Changing a nanobody against a Devosia DUF1737 protein

The surface this nanobody covers, on a DUF1737 domain-containing protein from Devosia, combines a helical face with neighboring strands and loops. The structures and outcomes described here all come from modelling, and none has been measured.

Target sequence: MLIYRFLTGEDDVSFCHKVTKALSEGWALHGSPSYAFDAATQKMKCGQAVTRMAKDQPYDPDKKLVDF

Starting nanobody: EVQLQASGGGLVQAGGSLRLSCAASGRTSDLLYMAWFRQAPGKEREFVTAINLYTGSTSYTDSVKGRFTISRDNAKNTVYLEMNSLKPEDTAVYYCATIGLDGDDNPYVARNYEYWGQGTQVTVSS

Residues are numbered sequentially along each chain. Every change is to the nanobody, whose binding loops are CDR1, CDR2 and CDR3. Each candidate is built from the best design so far and compared with it.

Asp30 in CDR1 packs against target Lys21 and forms a salt bridge with it. Asp102 in CDR3 also pairs with that lysine, touches target Val66, lies near the like-charged Glu25 and hydrogen-bonds to Arg5 through the backbone. What follows from changing Asp30 to Lys and Asp102 to Asn?

Prediction: Binding is computed to be much weaker, with no reliable pose. Leaving Lys21 without its acidic partners is a plausible cause, though neither change can be blamed alone.

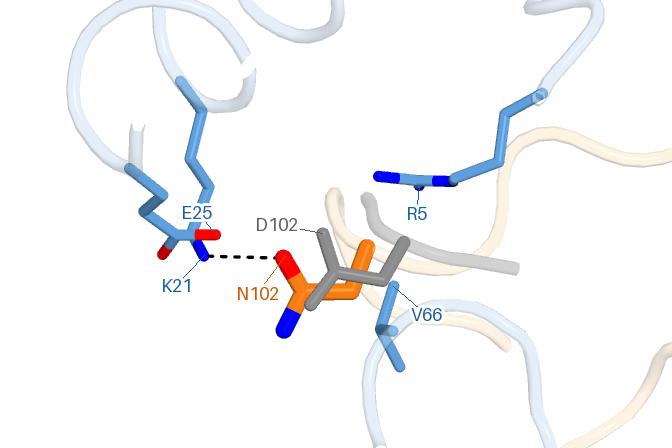
Asp102 to Asn near target Arg5, Lys21, Glu25 and Val66, with the old side chain gray, the new one orange and target residues blue. Here and below, any dashes link polar atoms that lie close in one sampled model; some don't hold up in repeat predictions, and the text doesn't count them.

Asp105 in CDR3 packs and hydrogen-bonds against the target's strand residues Thr8 and Gly9, and pairs with its Lys45. How does Asp105 to Ser fare?

Prediction: Predicted affinity is about the same, and Asp stays. Serine hydrogen-bonds to target Lys18 and the Thr8 backbone, while the nanobody's Leu101 gains a backbone bond to Lys18. These may offset the lost contacts.

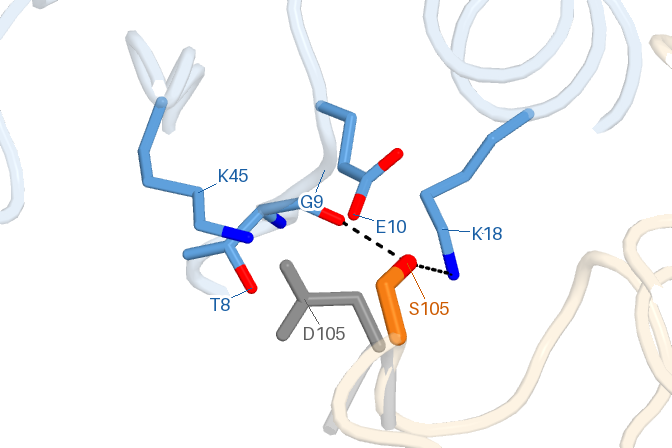
Asp105 to Ser near target Thr8, Gly9, Glu10, Lys18 and Lys45.

What if Asp102 to Gly removes the side chain facing target Lys21 and Val66?

Prediction: The change is predicted to impair binding, and the pose becomes uncertain. Glycine probably leaves a gap and may loosen the loop.

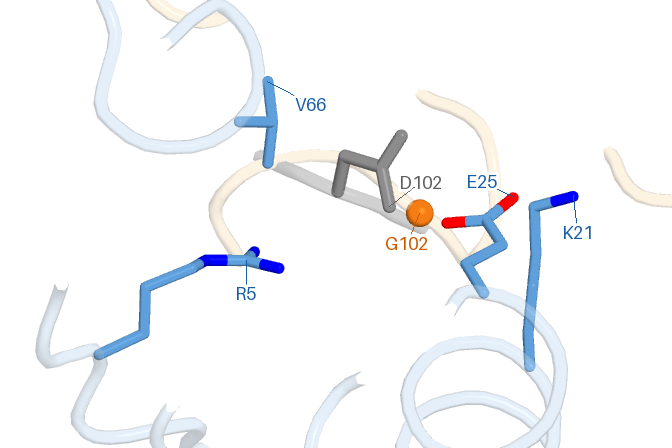
Asp102 to Gly near target Arg5, Lys21, Glu25 and Val66.

Tyr54 in CDR2 rests on the target helix at Ser14 and His17, while Glu114 in CDR3 pairs with target Lys64. What about Tyr54 to Asn with Glu114 to Asp?

Prediction: Predicted affinity is far lower, and no dependable pose emerges. Both side chains shorten and might fall short of their partners, but their effects cannot be separated.

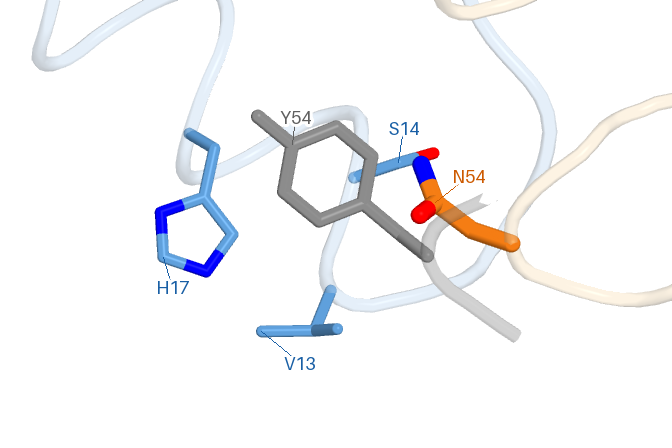
Tyr54 to Asn near target Val13, Ser14 and His17.

Asp102 to Met puts a long, neutral side chain in place of the acid paired with target Lys21. Where does that lead?

Prediction: Computed binding hardly moves, so Asp remains. Methionine keeps the backbone bond to target Arg5 and packs on Lys18, Lys21 and Ala22, although nanobody Asn52, Asp105 and Glu114 lose polar contacts. Since glycine fares worse, packing can apparently stand in for charge here.

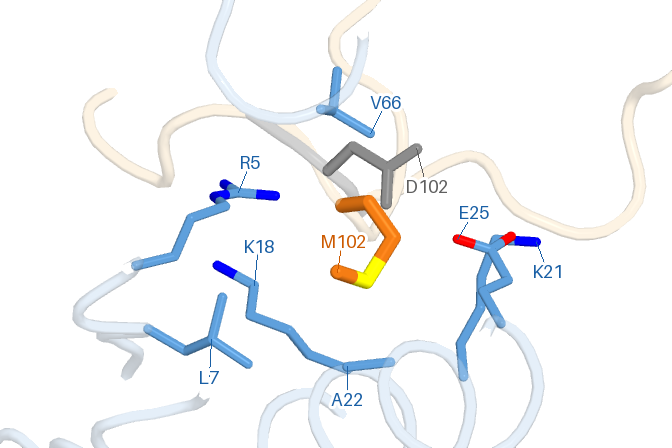
Asp102 to Met near target Arg5, Leu7, Lys18, Lys21, Ala22, Glu25 and Val66.

Ser57 in CDR2 only grazes target Lys43. What does Ser57 to Lys do?

Prediction: The candidate is predicted to bind more tightly and becomes the best design so far. Lysine forms salt bridges with target Glu10 and Asp12, so the gain likely comes from a positive side chain long enough to reach this acidic patch.

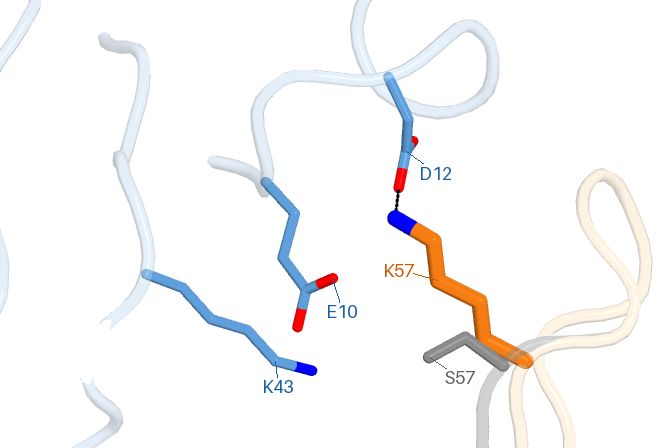
Ser57 to Lys near target Glu10, Asp12 and Lys43.

Lys57 now pairs with those acids, and Asp104 in CDR3 just brushes target Lys18. How do Lys57 to Arg and Asp104 to Pro compare?

Prediction: The pair is computed to be roughly neutral and is not kept. Arginine preserves the salt bridges but approaches the positive target Lys43, and proline still only brushes Lys18. Either basic residue seems to suit position 57.

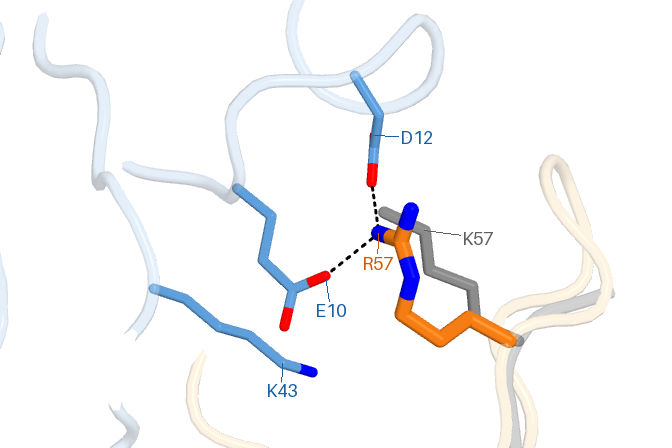
Lys57 to Arg near target Glu10, Asp12 and Lys43.

Tyr54 lays its ring over target Ser14 and His17. What comes of Tyr54 to Ala?

Prediction: Binding is predicted to weaken. Alanine touches Ser14 but no longer His17. Elsewhere, nanobody Leu32 and Asp102 gain packing on target Lys18 and Lys21, respectively, while Asp30 nears the like-charged target Glu25. The ring's coverage of the helix probably matters.

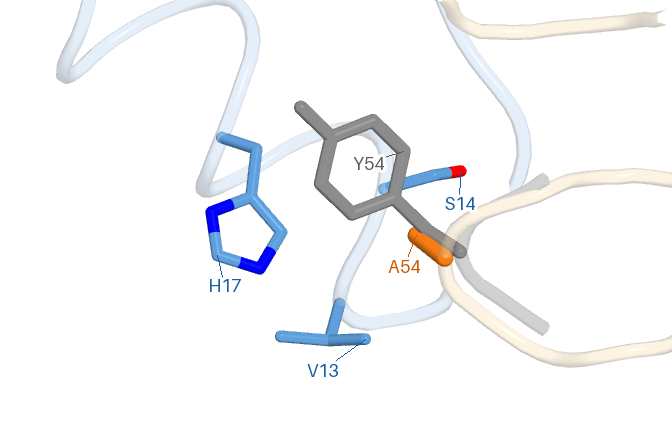
Tyr54 to Ala near target Val13, Ser14 and His17.

Leu32 in CDR1 makes only glancing contact with target Ser14 and Lys18. What is the effect of Leu32 to Tyr?

Prediction: Predicted affinity is higher, and Tyr32 is carried forward. It packs on both residues, probably because the broad ring fills space that leucine leaves open. Nanobody Asp102 loses its backbone bond to target Arg5.

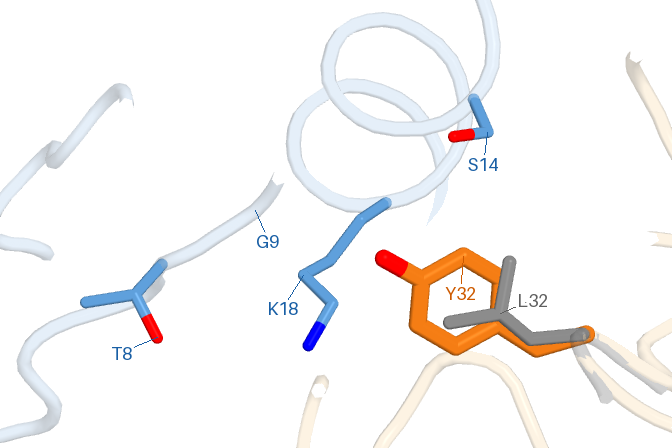
Leu32 to Tyr near target Thr8, Gly9, Ser14 and Lys18.

Asn52 in CDR2 hydrogen-bonds to target Ser14, and Asp102 now forms salt bridges with target Arg5 and Lys21. What happens with Asn52 to Thr and Asp102 to Lys?

Prediction: Together they are computed to be strongly unfavorable, leaving no trustworthy pose. Lysine would face positive neighbors and threonine might miss Ser14; either could contribute.

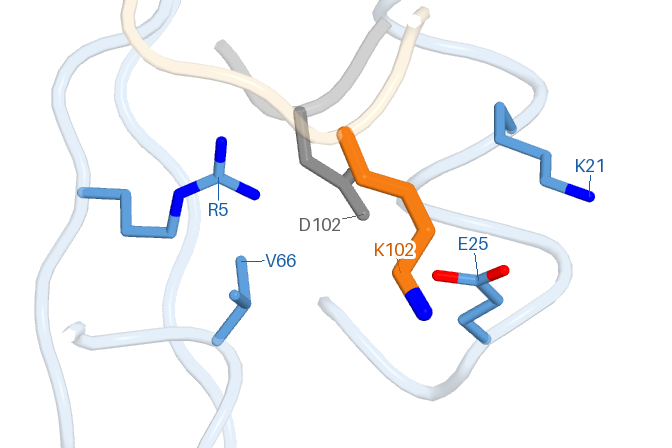
Asp102 to Lys near target Arg5, Lys21, Glu25 and Val66.

Tyr33 in CDR1 skims target Glu10, and Val109 in CDR3 has no lasting contact with the target. What do Tyr33 to Phe and Val109 to Pro bring?

Prediction: The pair is predicted to improve binding, and both join the best design so far. Neither new residue touches the target steadily, so contacts do not explain the gain. Proline might stiffen CDR3, but neither change is tested alone.

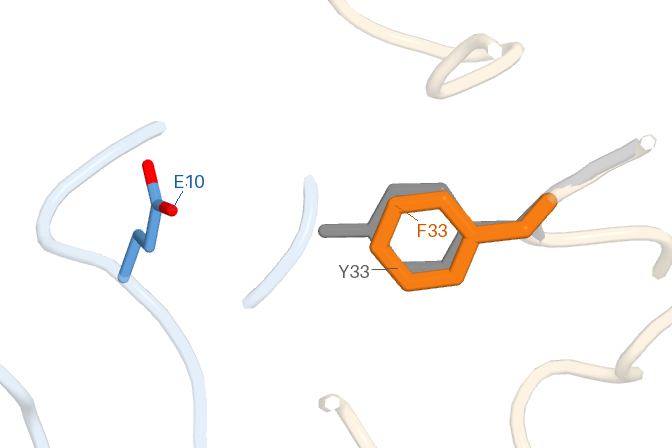
Tyr33 to Phe near target Glu10.

Asp30 still packs and pairs with target Lys21. How does Asp30 to Arg turn out?

Prediction: This candidate is expected to bind more weakly. Arginine retains the packing and finds a salt bridge with target Glu25, but sets its positive charge beside Lys21. Trading attraction for repulsion there appears to outweigh the new pairing.

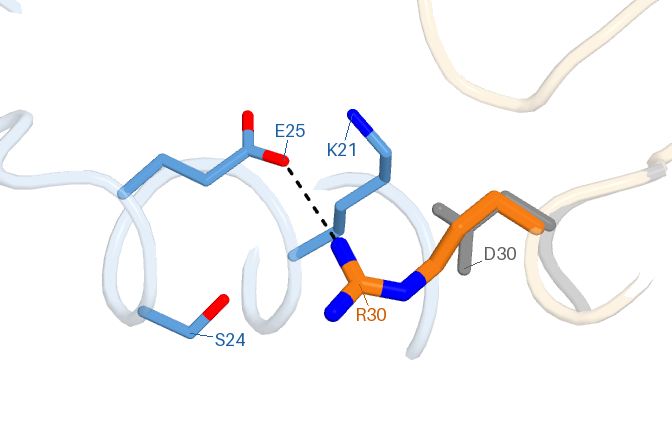
Asp30 to Arg near target Lys21, Ser24 and Glu25.

Asp104 lies at the fringe of target Lys18. What does Asp104 to Pro do by itself?

Prediction: Predicted affinity is essentially unchanged, and the change is set aside. Proline stays equally peripheral, though nanobody Leu101 gains a backbone bond to Lys18. The acid at 104 seems to contribute little.

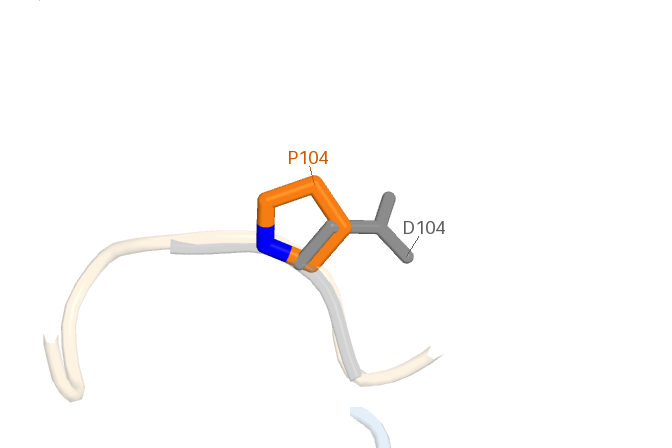
Asp104 to Pro, with no target residue near enough to draw.

Gly100 in CDR3 makes no regular target contact. What if Gly100 to Thr accompanies Asp104 to Pro at the edge of target Lys18?

Prediction: Modelled binding stays level, and neither is adopted. Threonine finds no partner and proline remains marginal, which may explain the indifference.

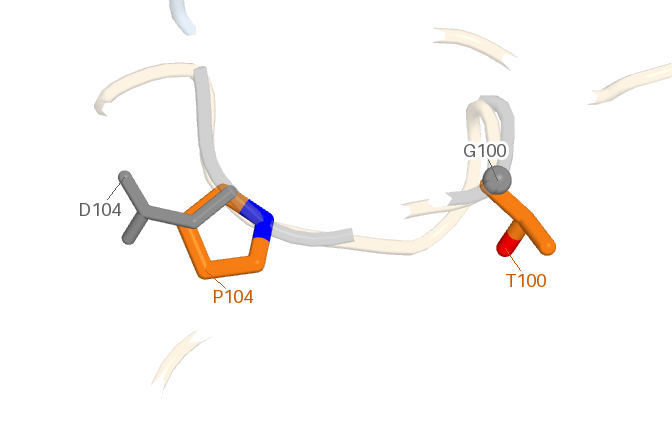
Asp104 to Pro and Gly100 to Thr, with no target residue close by.

Neither Gly56 in CDR2 nor Ala110 in CDR3 consistently meets the target. What results from Gly56 to Asp with Ala110 to Pro?

Prediction: There is no clear shift in predicted affinity, so both are dropped. The new residues likewise stay off the target.

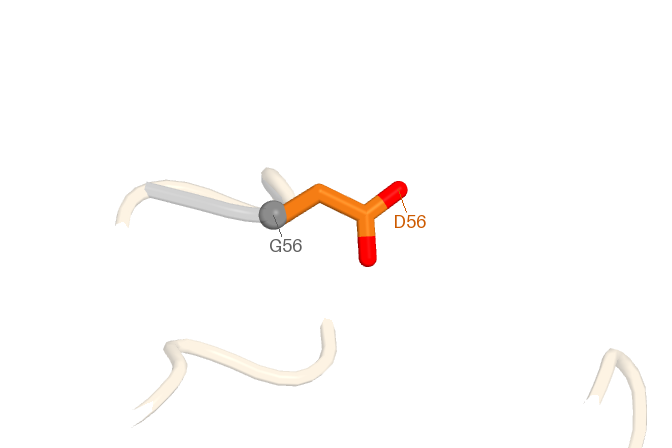
Gly56 to Asp, with no target residue in drawing range.

In CDR3, Leu101 nestles against target His17, Lys18 and Lys21, and Gly103 makes a backbone hydrogen bond with Lys18. What about Leu101 to Tyr and Gly103 to Ser?

Prediction: Binding is predicted to be severely impaired, and the model cannot place the nanobody with confidence. Added bulk at either position may crowd the loop against the helix.

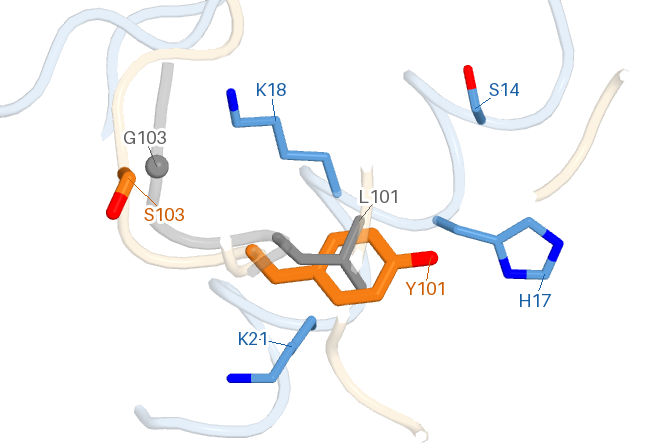
Leu101 to Tyr and Gly103 to Ser near target Ser14, His17, Lys18 and Lys21.

Ala110 has no steady target partner. How does Ala110 to Pro behave alone?

Prediction: It too is computed to be neutral and is left out. Proline makes no lasting contact, and any stiffening brings no evident benefit.

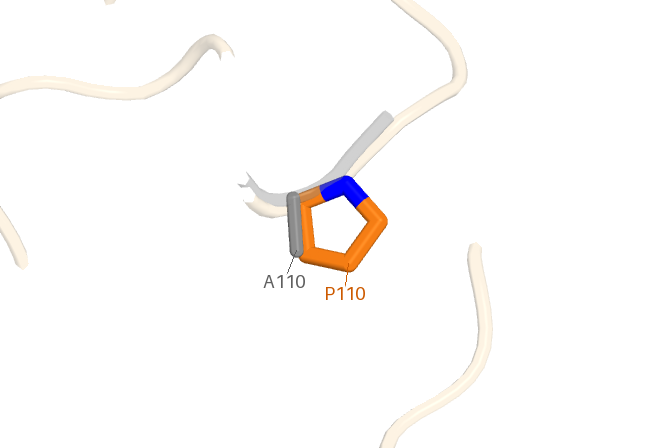
Ala110 to Pro, with no target residue near enough to show.

Gly103 engages target Lys18 through the backbone. What follows from Gly103 to Trp?

Prediction: Predicted affinity falls sharply. The Lys18 bond survives, but nanobody Asp102 trades its salt bridge with target Arg5 for a backbone bond. Asp105 also loses its packing on target Thr8 and its bond to the Gly9 backbone. The loop probably needs glycine's small size or conformational freedom to seat these neighbors.

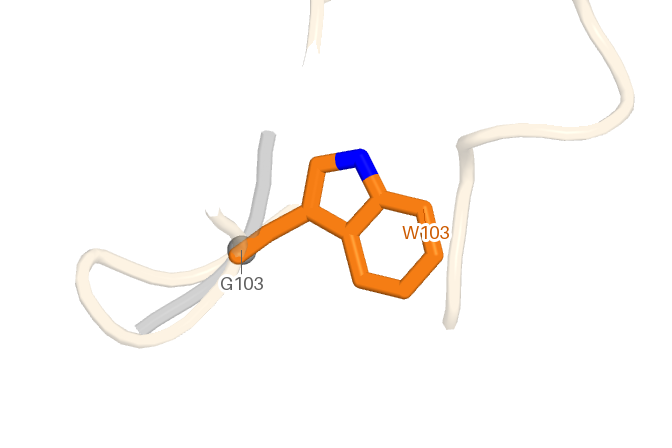
Gly103 to Trp, with no target residue close enough to draw.

With Gly103 bonded to target Lys18 and Asp104 brushing it, what do Gly103 to Pro and Asp104 to Glu produce?

Prediction: The candidate is predicted to bind far more weakly and has no convincing pose. Proline's restricted backbone is the likelier cause, given the tolerance seen at 104, but this pair does not isolate it.

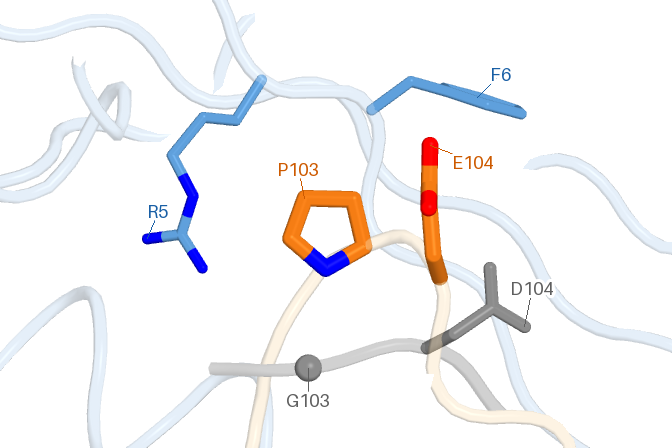
Gly103 to Pro and Asp104 to Glu, overlaid on the earlier design's pose near target Arg5 and Phe6.

The best design overall carries Leu32 to Tyr, Tyr33 to Phe, Ser57 to Lys and Val109 to Pro. Its interface is modelled with confidence, and its predicted affinity is much higher than the starting nanobody's.

Final sequence: EVQLQASGGGLVQAGGSLRLSCAASGRTSDLYFMAWFRQAPGKEREFVTAINLYTGKTSYTDSVKGRFTISRDNAKNTVYLEMNSLKPEDTAVYYCATIGLDGDDNPYPARNYEYWGQGTQVTVSS

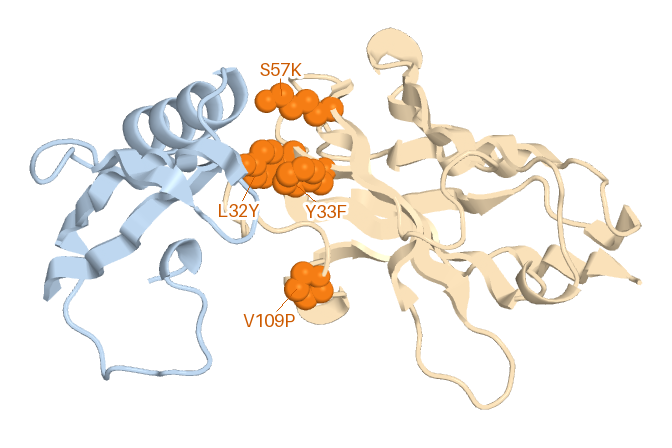
The final complex, with the target pale blue, the nanobody pale orange and changed side chains as orange spheres.

What does this target want from a binder? Along its helix from Ser14 to Lys21, the predictions favor aromatic rings at nanobody positions 32 and 54, alongside Leu101 and the hydrogen-bonding Asn52. They also favor matching charges: Lys or Arg at 57 for target Glu10 and Asp12, and Asp at 30 for target Lys21. Position 102 prefers a side chain that engages that lysine, through charge as Asp does or packing as Met does. Asp105 ties CDR3 to the target's strands, though Ser serves about equally, and Glu114 pairs with target Lys64. Phe33 and Pro109 are favored as a pair, for reasons the contacts leave open.

The predictions argue against a positive charge at 30, stripping the side chain from 54 or 102, and above all replacing Gly103, where every candidate with a substitution fares much worse. The changes tried at 56, 100, 104 and 110 make little computed difference as long as Gly103 stays in place.